Mutational analysis of an antibody Fv designed against a CHY-type domain

The target is a bacterial CHY-type domain-containing protein: MRIYGSTTDDATRCVHYATALDIVAIKFRCCGRYYPCYQCHAEGETHPAVRWPAAEWSERAILCGECRTELTITAYRQTTSCPACGAAFNERCGLHAHLYFEVPEPAPEPTPEPATAPPEGIRE

The starting Fv has a heavy chain (HC) and a light chain (LC), each numbered sequentially: VH: QVQLVQSGAEVKKPGASVKVSCKASGYTFTDYPMHWVRQAPGQGLEWMGYIYPKRGKTKYNEKFKGKATMTSDTSASTAYMELSSLRSDDTAVYYCARILDFTNLAFAYWGQGTTVTVSS VL: DIVMTQSPSTLSASVGDRVTITCKASQSIVDLLAWYQQKPGKAPKLLISDASTLQSGVPSRFSGSGSGTEFTLTISSLQPDDFATYFCQQTFSATRTFGQGTKLEIK

Predicted starting complex, target first:
Amino acid sequence: MRIYGSTTDDATRCVHYATALDIVAIKFRCCGRYYPCYQCHAEGETHPAVRWPAAEWSERAILCGECRTELTITAYRQTTSCPACGAAFNERCGLHAHLYFEVPEPAPEPTPEPATAPPEGIRE
Amino acid sequence: QVQLVQSGAEVKKPGASVKVSCKASGYTFTDYPMHWVRQAPGQGLEWMGYIYPKRGKTKYNEKFKGKATMTSDTSASTAYMELSSLRSDDTAVYYCARILDFTNLAFAYWGQGTTVTVSS
Amino acid sequence: DIVMTQSPSTLSASVGDRVTITCKASQSIVDLLAWYQQKPGKAPKLLISDASTLQSGVPSRFSGSGSGTEFTLTISSLQPDDFATYFCQQTFSATRTFGQGTKLEIK
Repeated sequence: MRIYGSTTDDATRCVHYATALDIVAIKFRCCGRYYPCYQCHAEGETHPAVRWPAAEWSERAILCGECRTELTITAYRQTTSCPACGAAFNERCGLHAHLYFEVPEPAPEPTPEPATAPPEGIRE
Repeated sequence: QVQLVQSGAEVKKPGASVKVSCKASGYTFTDYPMHWVRQAPGQGLEWMGYIYPKRGKTKYNEKFKGKATMTSDTSASTAYMELSSLRSDDTAVYYCARILDFTNLAFAYWGQGTTVTVSS
Repeated sequence: DIVMTQSPSTLSASVGDRVTITCKASQSIVDLLAWYQQKPGKAPKLLISDASTLQSGVPSRFSGSGSGTEFTLTISSLQPDDFATYFCQQTFSATRTFGQGTKLEIK
């Protein structure tokens, strides 16, 4: 299985998201290709991303980079770790679910992210 | 066809250790984690942990940390589970098991089980 | 850990009966639930994965349903070969947990 985009290791970390928790790749509905994040897709493709409609969330479109298990969108959105290997996922990726799946957009944040927060892998 | 063949029954005294083997055939041994499951007499099933040779990973149920050690010999396509400091309540049947595949994580393949009896 | 609770613990039934066994999870596990059959002295046998997917070679009288926290295994017409103990297992967490088992006995 090929992972597209600007990956930096075999656990699907990329130049945009490389924390220990950034181990998820997402299959894009528009092309069927796995990318580590939304920005990797935007940089690597000439077409716009197309979000997964809720009727299609039984599709296995989520890859755990640690063990290469494929999860359904439904299972992924309800878990904080890989069902196969137990590796933790970046919980902050829930803030960017709207980039990949047809969900309501999150409300605008009233406070900015703290400047001293470590760079966490936000896998959208 | 996937086969998991375990070592034979063991009778041990309290305080001893035992090493159970699970020899795999019919697939590439390193491609899948090997899970271990325990069943005490007349009791249900308890997941103990796994070893995943290709990824260099182990995961233990917290209950068995310090009791069980999972290793493998890739050249022999064999997984091992060692139990230390045996007590009478370690008496059980121990199974190795493998998932169906990475899209279906249920245990489709099981060894025949190894009975470990700990008695004074 | 995700606690899996089966009911009933023991079930007496006759050949030809319709049998239902239930399994409840302490939290949502989506549909990531497996059912196993175990006969005395034998390893468990996988019957159903992902709540409702029948394993190859398993008779069609076995079916599974449910999602979230509540799941059922149904045997539509009990056969002599079906007297065994049945376990559910969640596959939602890498720390796998099983239900306590349901012993299905001949009446």

All structures and binding effects described here come from computation rather than measurement.

The first variant is HC Y52W+F102E+L105W. The original residues have no assignable contacts, because the starting Fv cannot be placed reliably on the target. Applied to this template, meaning the best design so far, the mutations are predicted to disfavor binding and are set aside. The variant's placement is also uncertain, so no contact or single mutation can be blamed.

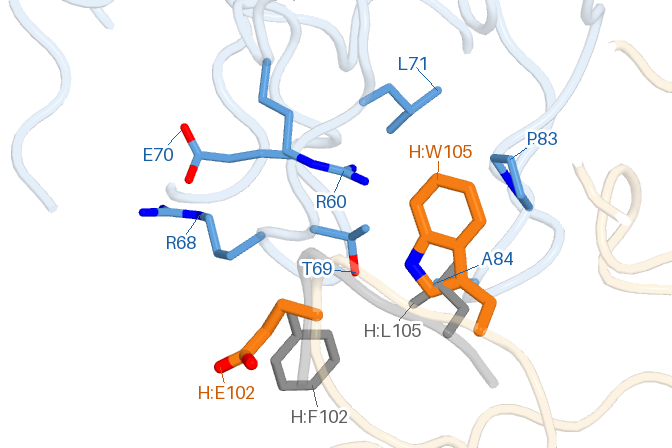
HC L105W and F102E are shown near target Arg60, Arg68, Thr69, Glu70 and Pro83, with old side chains gray, new ones orange and target residues blue. In every panel, a dashed line is a polar contact in that particular model; some don't hold up in repeat predictions, and the text doesn't count them.

HC T103V alters a CDR-H3 threonine whose partners are likewise undefined. Against the target, this variant is predicted to perform better than the template, and replaces it. Val103 lies against target Arg60 and hydrogen-bonds to it through the HC backbone. Valine keeps threonine's compact, branched shape, which may suit the hydrocarbon stretch of the arginine.

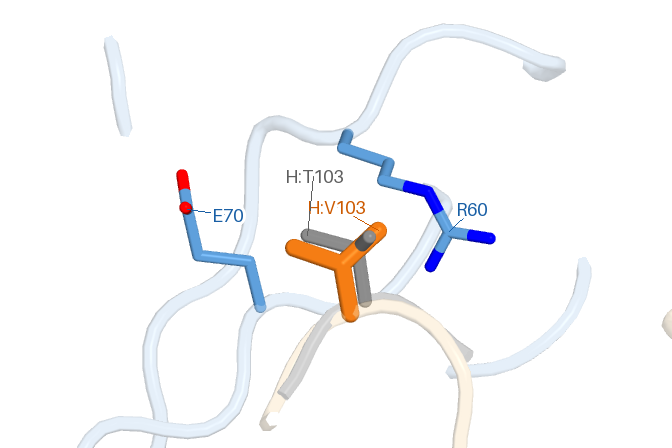
HC T103V is shown with target Arg60 and Glu70.

HC A108G removes a methyl group from a CDR-H3 residue with no consistent target contact. Predicted affinity rises, and the mutation is kept. Gly108 makes no consistent contact either, but the interface shifts. HC Pro33 and Tyr52 replace HC Tyr50 in packing against target Cys85, and Tyr52 hydrogen-bonds to the backbone of target Glu66. HC Val103 loses its hydrogen bond, while the positive charges of HC Arg55 and target Arg68 are no longer close. Glycine's flexibility may let the loops settle more favorably.

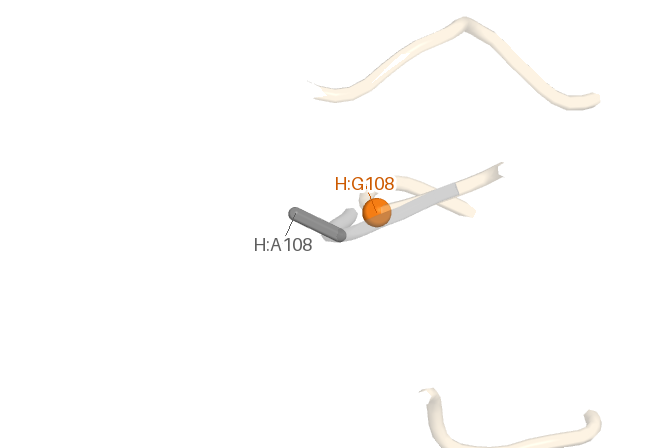
HC A108G is shown with no target residue near enough to draw.

HC V103Q puts a longer, polar side chain where valine rests on target Arg60. The variant is expected to bind far less strongly, so valine stays. No dependable binding arrangement emerges, and glutamine may be too long or flexible for this site.

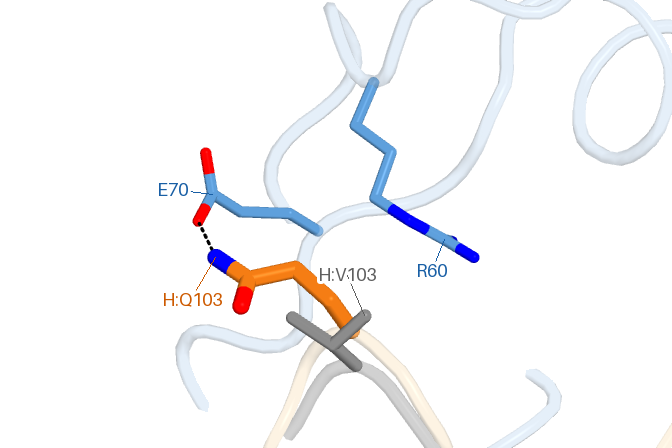
HC V103Q is shown with target Arg60 and Glu70.

The next variant combines HC V103E+L105M with LC F92E. In the template, HC Val103 touches target Arg60, HC Leu105 meets target Thr69, Pro83 and Ala84, and LC Phe92 in CDR-L3 covers target Gln78 and Thr79. The mutations are predicted to leave the Fv far less able to bind, and are dropped. The complex is no longer well defined. Putting charges at two hydrophobic contacts is a plausible cause, although the three effects cannot be separated.

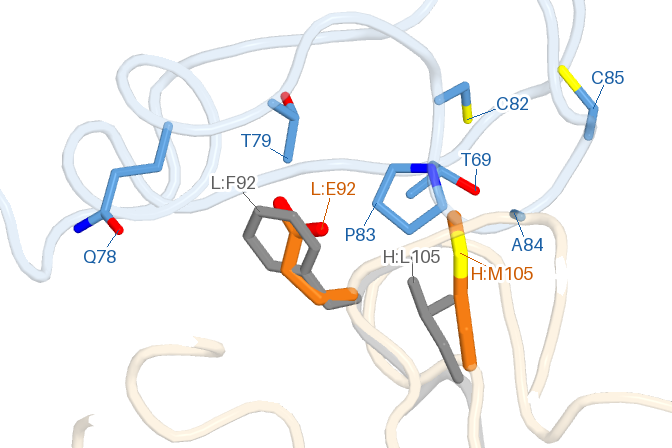
HC L105M and LC F92E are overlaid on the template complex near target Thr69, Gln78, Thr79, Pro83 and Ala84.

HC F102T shrinks a CDR-H3 residue that lies along a target strand, touching Arg68 and Thr69 and pairing backbone to backbone with Glu70. By the modelling, this is a gain for binding, and it enters the template. Thr102 retains the backbone bond and the Arg68 contact. HC Lys54 takes over from HC Arg55 in hydrogen-bonding to the backbone of target Glu66, and adds a salt bridge to its side chain. A smaller residue may seat better against the strand and so help CDR-H2 engage.

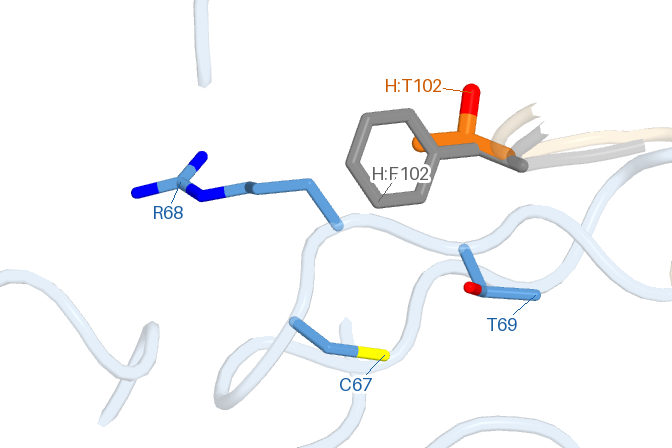
HC F102T is shown with target Cys67, Arg68 and Thr69.

LC T91S trims a CDR-L3 residue that only grazes target Pro83. Applied to the template, it disfavors predicted binding and is not kept. Serine grazes Pro83 too, but the salt bridge between HC Lys54 and target Glu66 disappears, suggesting an indirect effect on how the Fv sits.

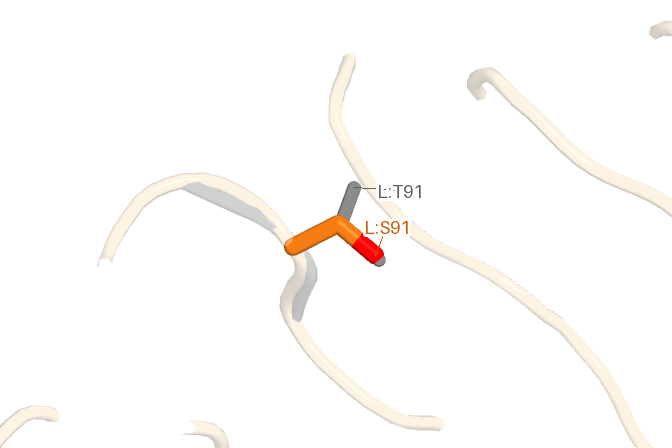
LC T91S is shown with no target residue near enough to draw.

HC K54A removes the CDR-H2 lysine that holds target Glu66 by both a salt bridge and a hydrogen bond. The variant performs far worse than the template in the predictions, and is discarded. It has no reliable placement, plausibly because alanine lacks the reach and charge for either interaction.

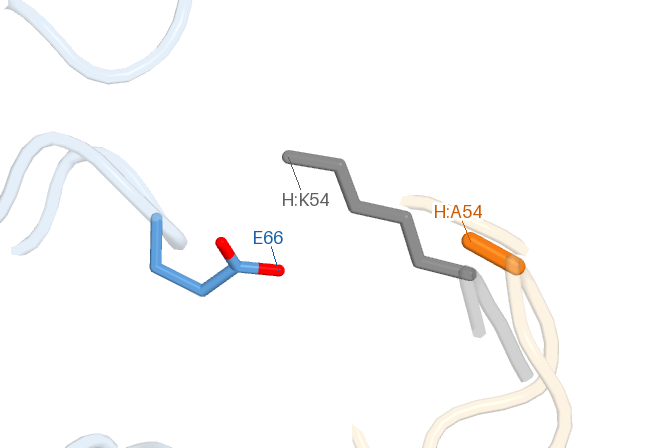
HC K54A is overlaid on the template complex beside target Glu66.

HC T102G deletes the side chain resting on target Arg68. Computed affinity falls, and threonine stays. Glycine preserves the backbone bond to target Glu70 but loses the Arg68 contact, which suggests that some side-chain packing is useful here.

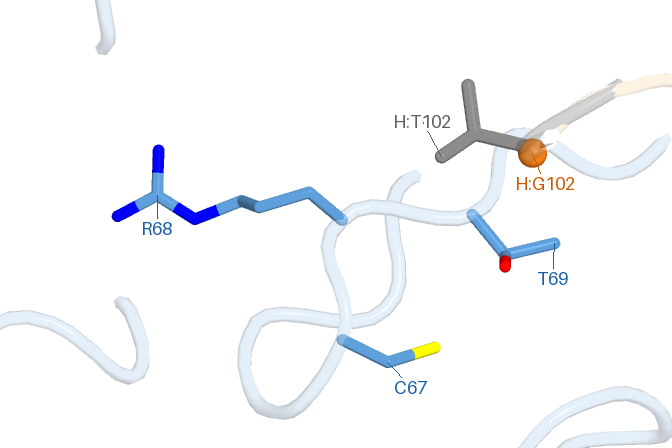
HC T102G is shown with target Cys67, Arg68 and Thr69.

HC K54G again replaces the lysine paired with target Glu66. This variant is expected to bind far less strongly, leaving the template unchanged. As with alanine, the binding geometry becomes uncertain. Two such similar results point to loss of the lysine side chain as the likely cause.

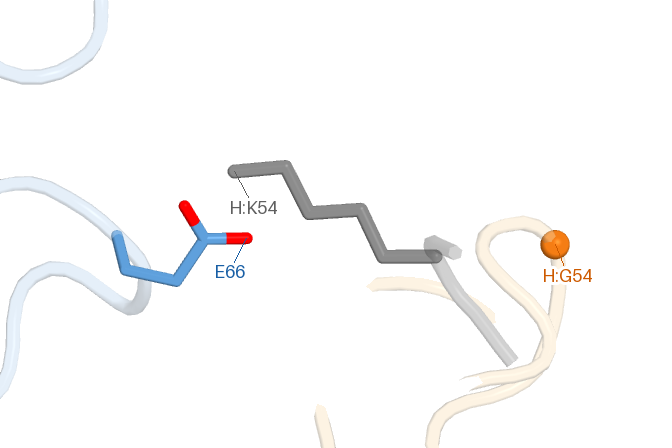
HC K54G is overlaid on the template complex beside target Glu66.

HC L100Y+D101S+V103T changes three CDR-H3 residues. Leu100 and Asp101 have no persistent target partners, while Val103 touches target Arg60. The combination is predicted to leave the Fv better able to bind, and becomes the template. Tyr100 and Ser101 also lack persistent partners. Thr103 contacts target Arg60 and Glu70 and hydrogen-bonds to Arg60 through its own backbone, while HC Thr102 now reaches target Thr69. Since valine earlier outperformed threonine at 103, the neighboring mutations may reshape the loop, but no variant isolates their contributions.

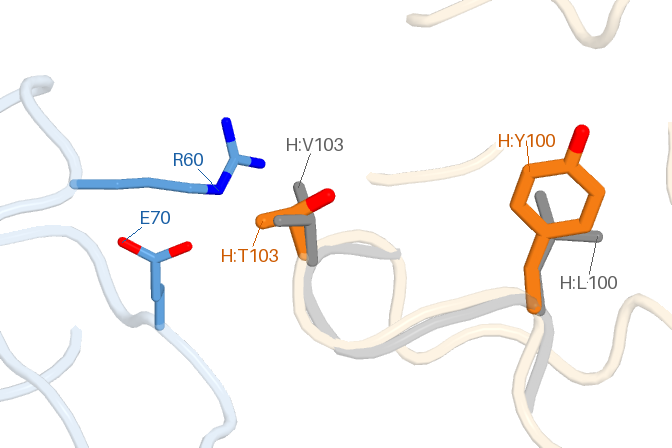
HC V103T and L100Y are shown with target Arg60 and Glu70.

LC S93I enlarges a CDR-L3 residue that brushes target Pro83. For predicted binding this is essentially a non-event, and serine is retained. Isoleucine also only brushes the proline, so its extra hydrophobic surface probably goes unused.

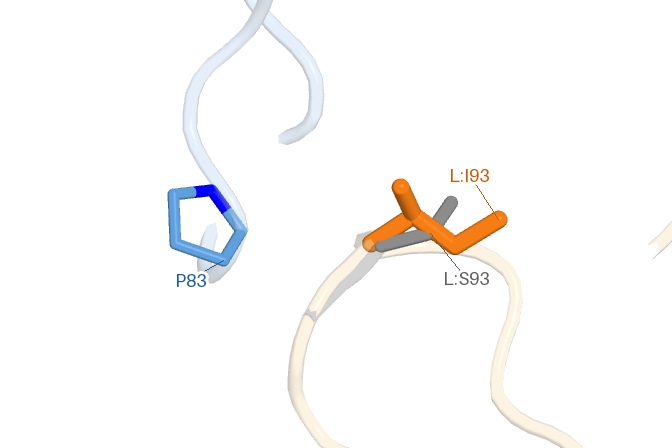
LC S93I is shown with target Pro83.

HC Y50M replaces a CDR-H2 tyrosine that hydrogen-bonds to the backbone of target Cys85. Applied to the template, it is computed to disfavor binding and is not adopted. Methionine nestles against Cys85, and HC Leu105 gains contact with target Ala84, but this packing apparently does not repay the lost hydrogen bond.

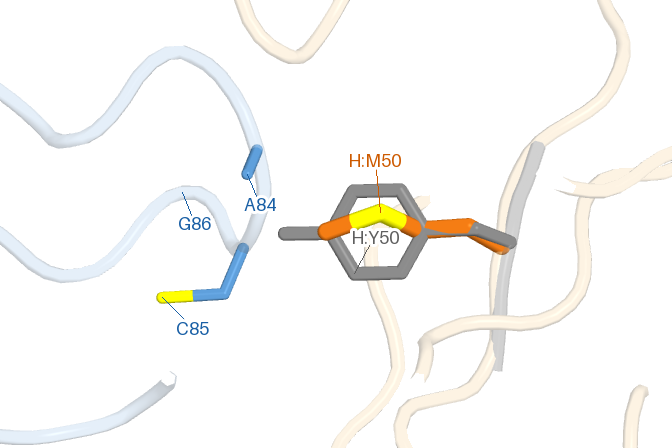
HC Y50M is shown with target Ala84, Cys85 and Gly86.

HC T102E introduces an acid where threonine touches target Arg68 and Thr69 and pairs with the Glu70 backbone. The variant is predicted to perform worse than the template, so threonine remains. Glutamate keeps all these interactions, so contacts do not explain the result. It forms no salt bridge with Arg68, and its charge may be costly near Glu70.

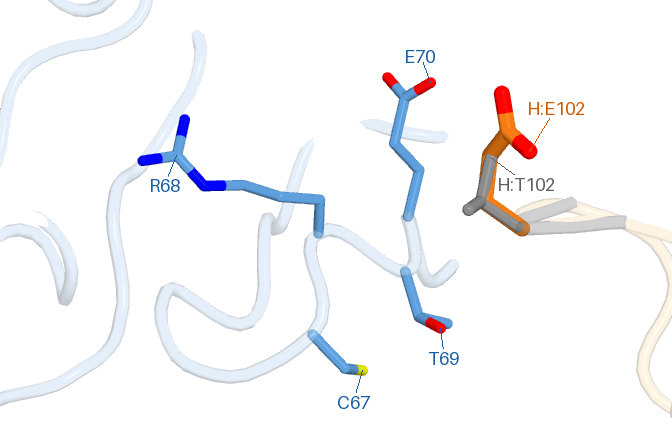
HC T102E is shown with target Cys67, Arg68, Thr69 and Glu70.

The best design overall carries HC L100Y+D101S+F102T+A108G, with HC position 103 back at its original threonine. It is predicted to bind far better than the starting Fv, and its interface is modelled with confidence.

Its sequence is: VH: QVQLVQSGAEVKKPGASVKVSCKASGYTFTDYPMHWVRQAPGQGLEWMGYIYPKRGKTKYNEKFKGKATMTSDTSASTAYMELSSLRSDDTAVYYCARIYSTTNLAFGYWGQGTTVTVSS VL: DIVMTQSPSTLSASVGDRVTITCKASQSIVDLLAWYQQKPGKAPKLLISDASTLQSGVPSRFSGSGSGTEFTLTISSLQPDDFATYFCQQTFSATRTFGQGTKLEIK

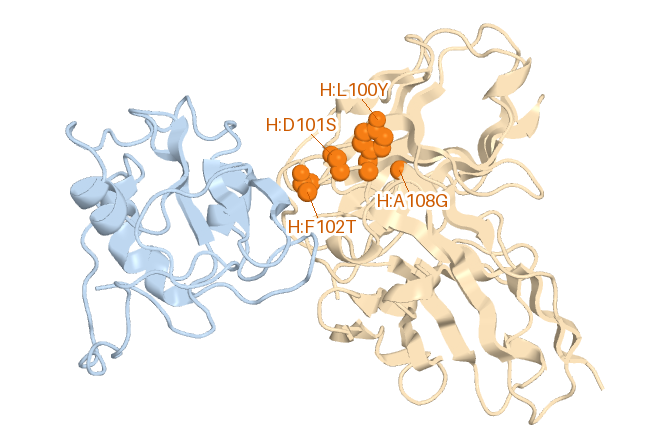
The whole complex is shown with the target pale blue, the Fv pale orange and side chains that differ from the start as orange spheres.

Against this target, the predictions favor basic and aromatic side chains in CDR-H2. In the best design, HC Lys54 and Tyr52 hydrogen-bond to the backbone of target Glu66, while HC Arg55 now supplies the salt bridge. HC Tyr50 bonds to the backbone of target Cys85, with HC Pro33 and Tyr52 packed around that residue.

In CDR-H3 they favor compact, branched residues at HC 102 and 103, facing target Arg60 and the Arg68 to Glu70 strand, along with glycine at HC 108. HC Leu105 covers target Thr69 and Pro83. The remaining contacts, not tested individually, pair LC Asp50 with target Arg60 by charge, hydrophobic LC Val30 and Phe92 with the target patch of Thr74, Gln78 and Thr79, and LC Ala94 and Arg96 with target Pro83 by packing and hydrogen bonding, respectively.

The predictions weigh most heavily against truncating HC Lys54 or placing a long polar residue at HC 103. They also disfavor methionine at HC 50, serine at LC 91, and a bulky, acidic or absent side chain at HC 102.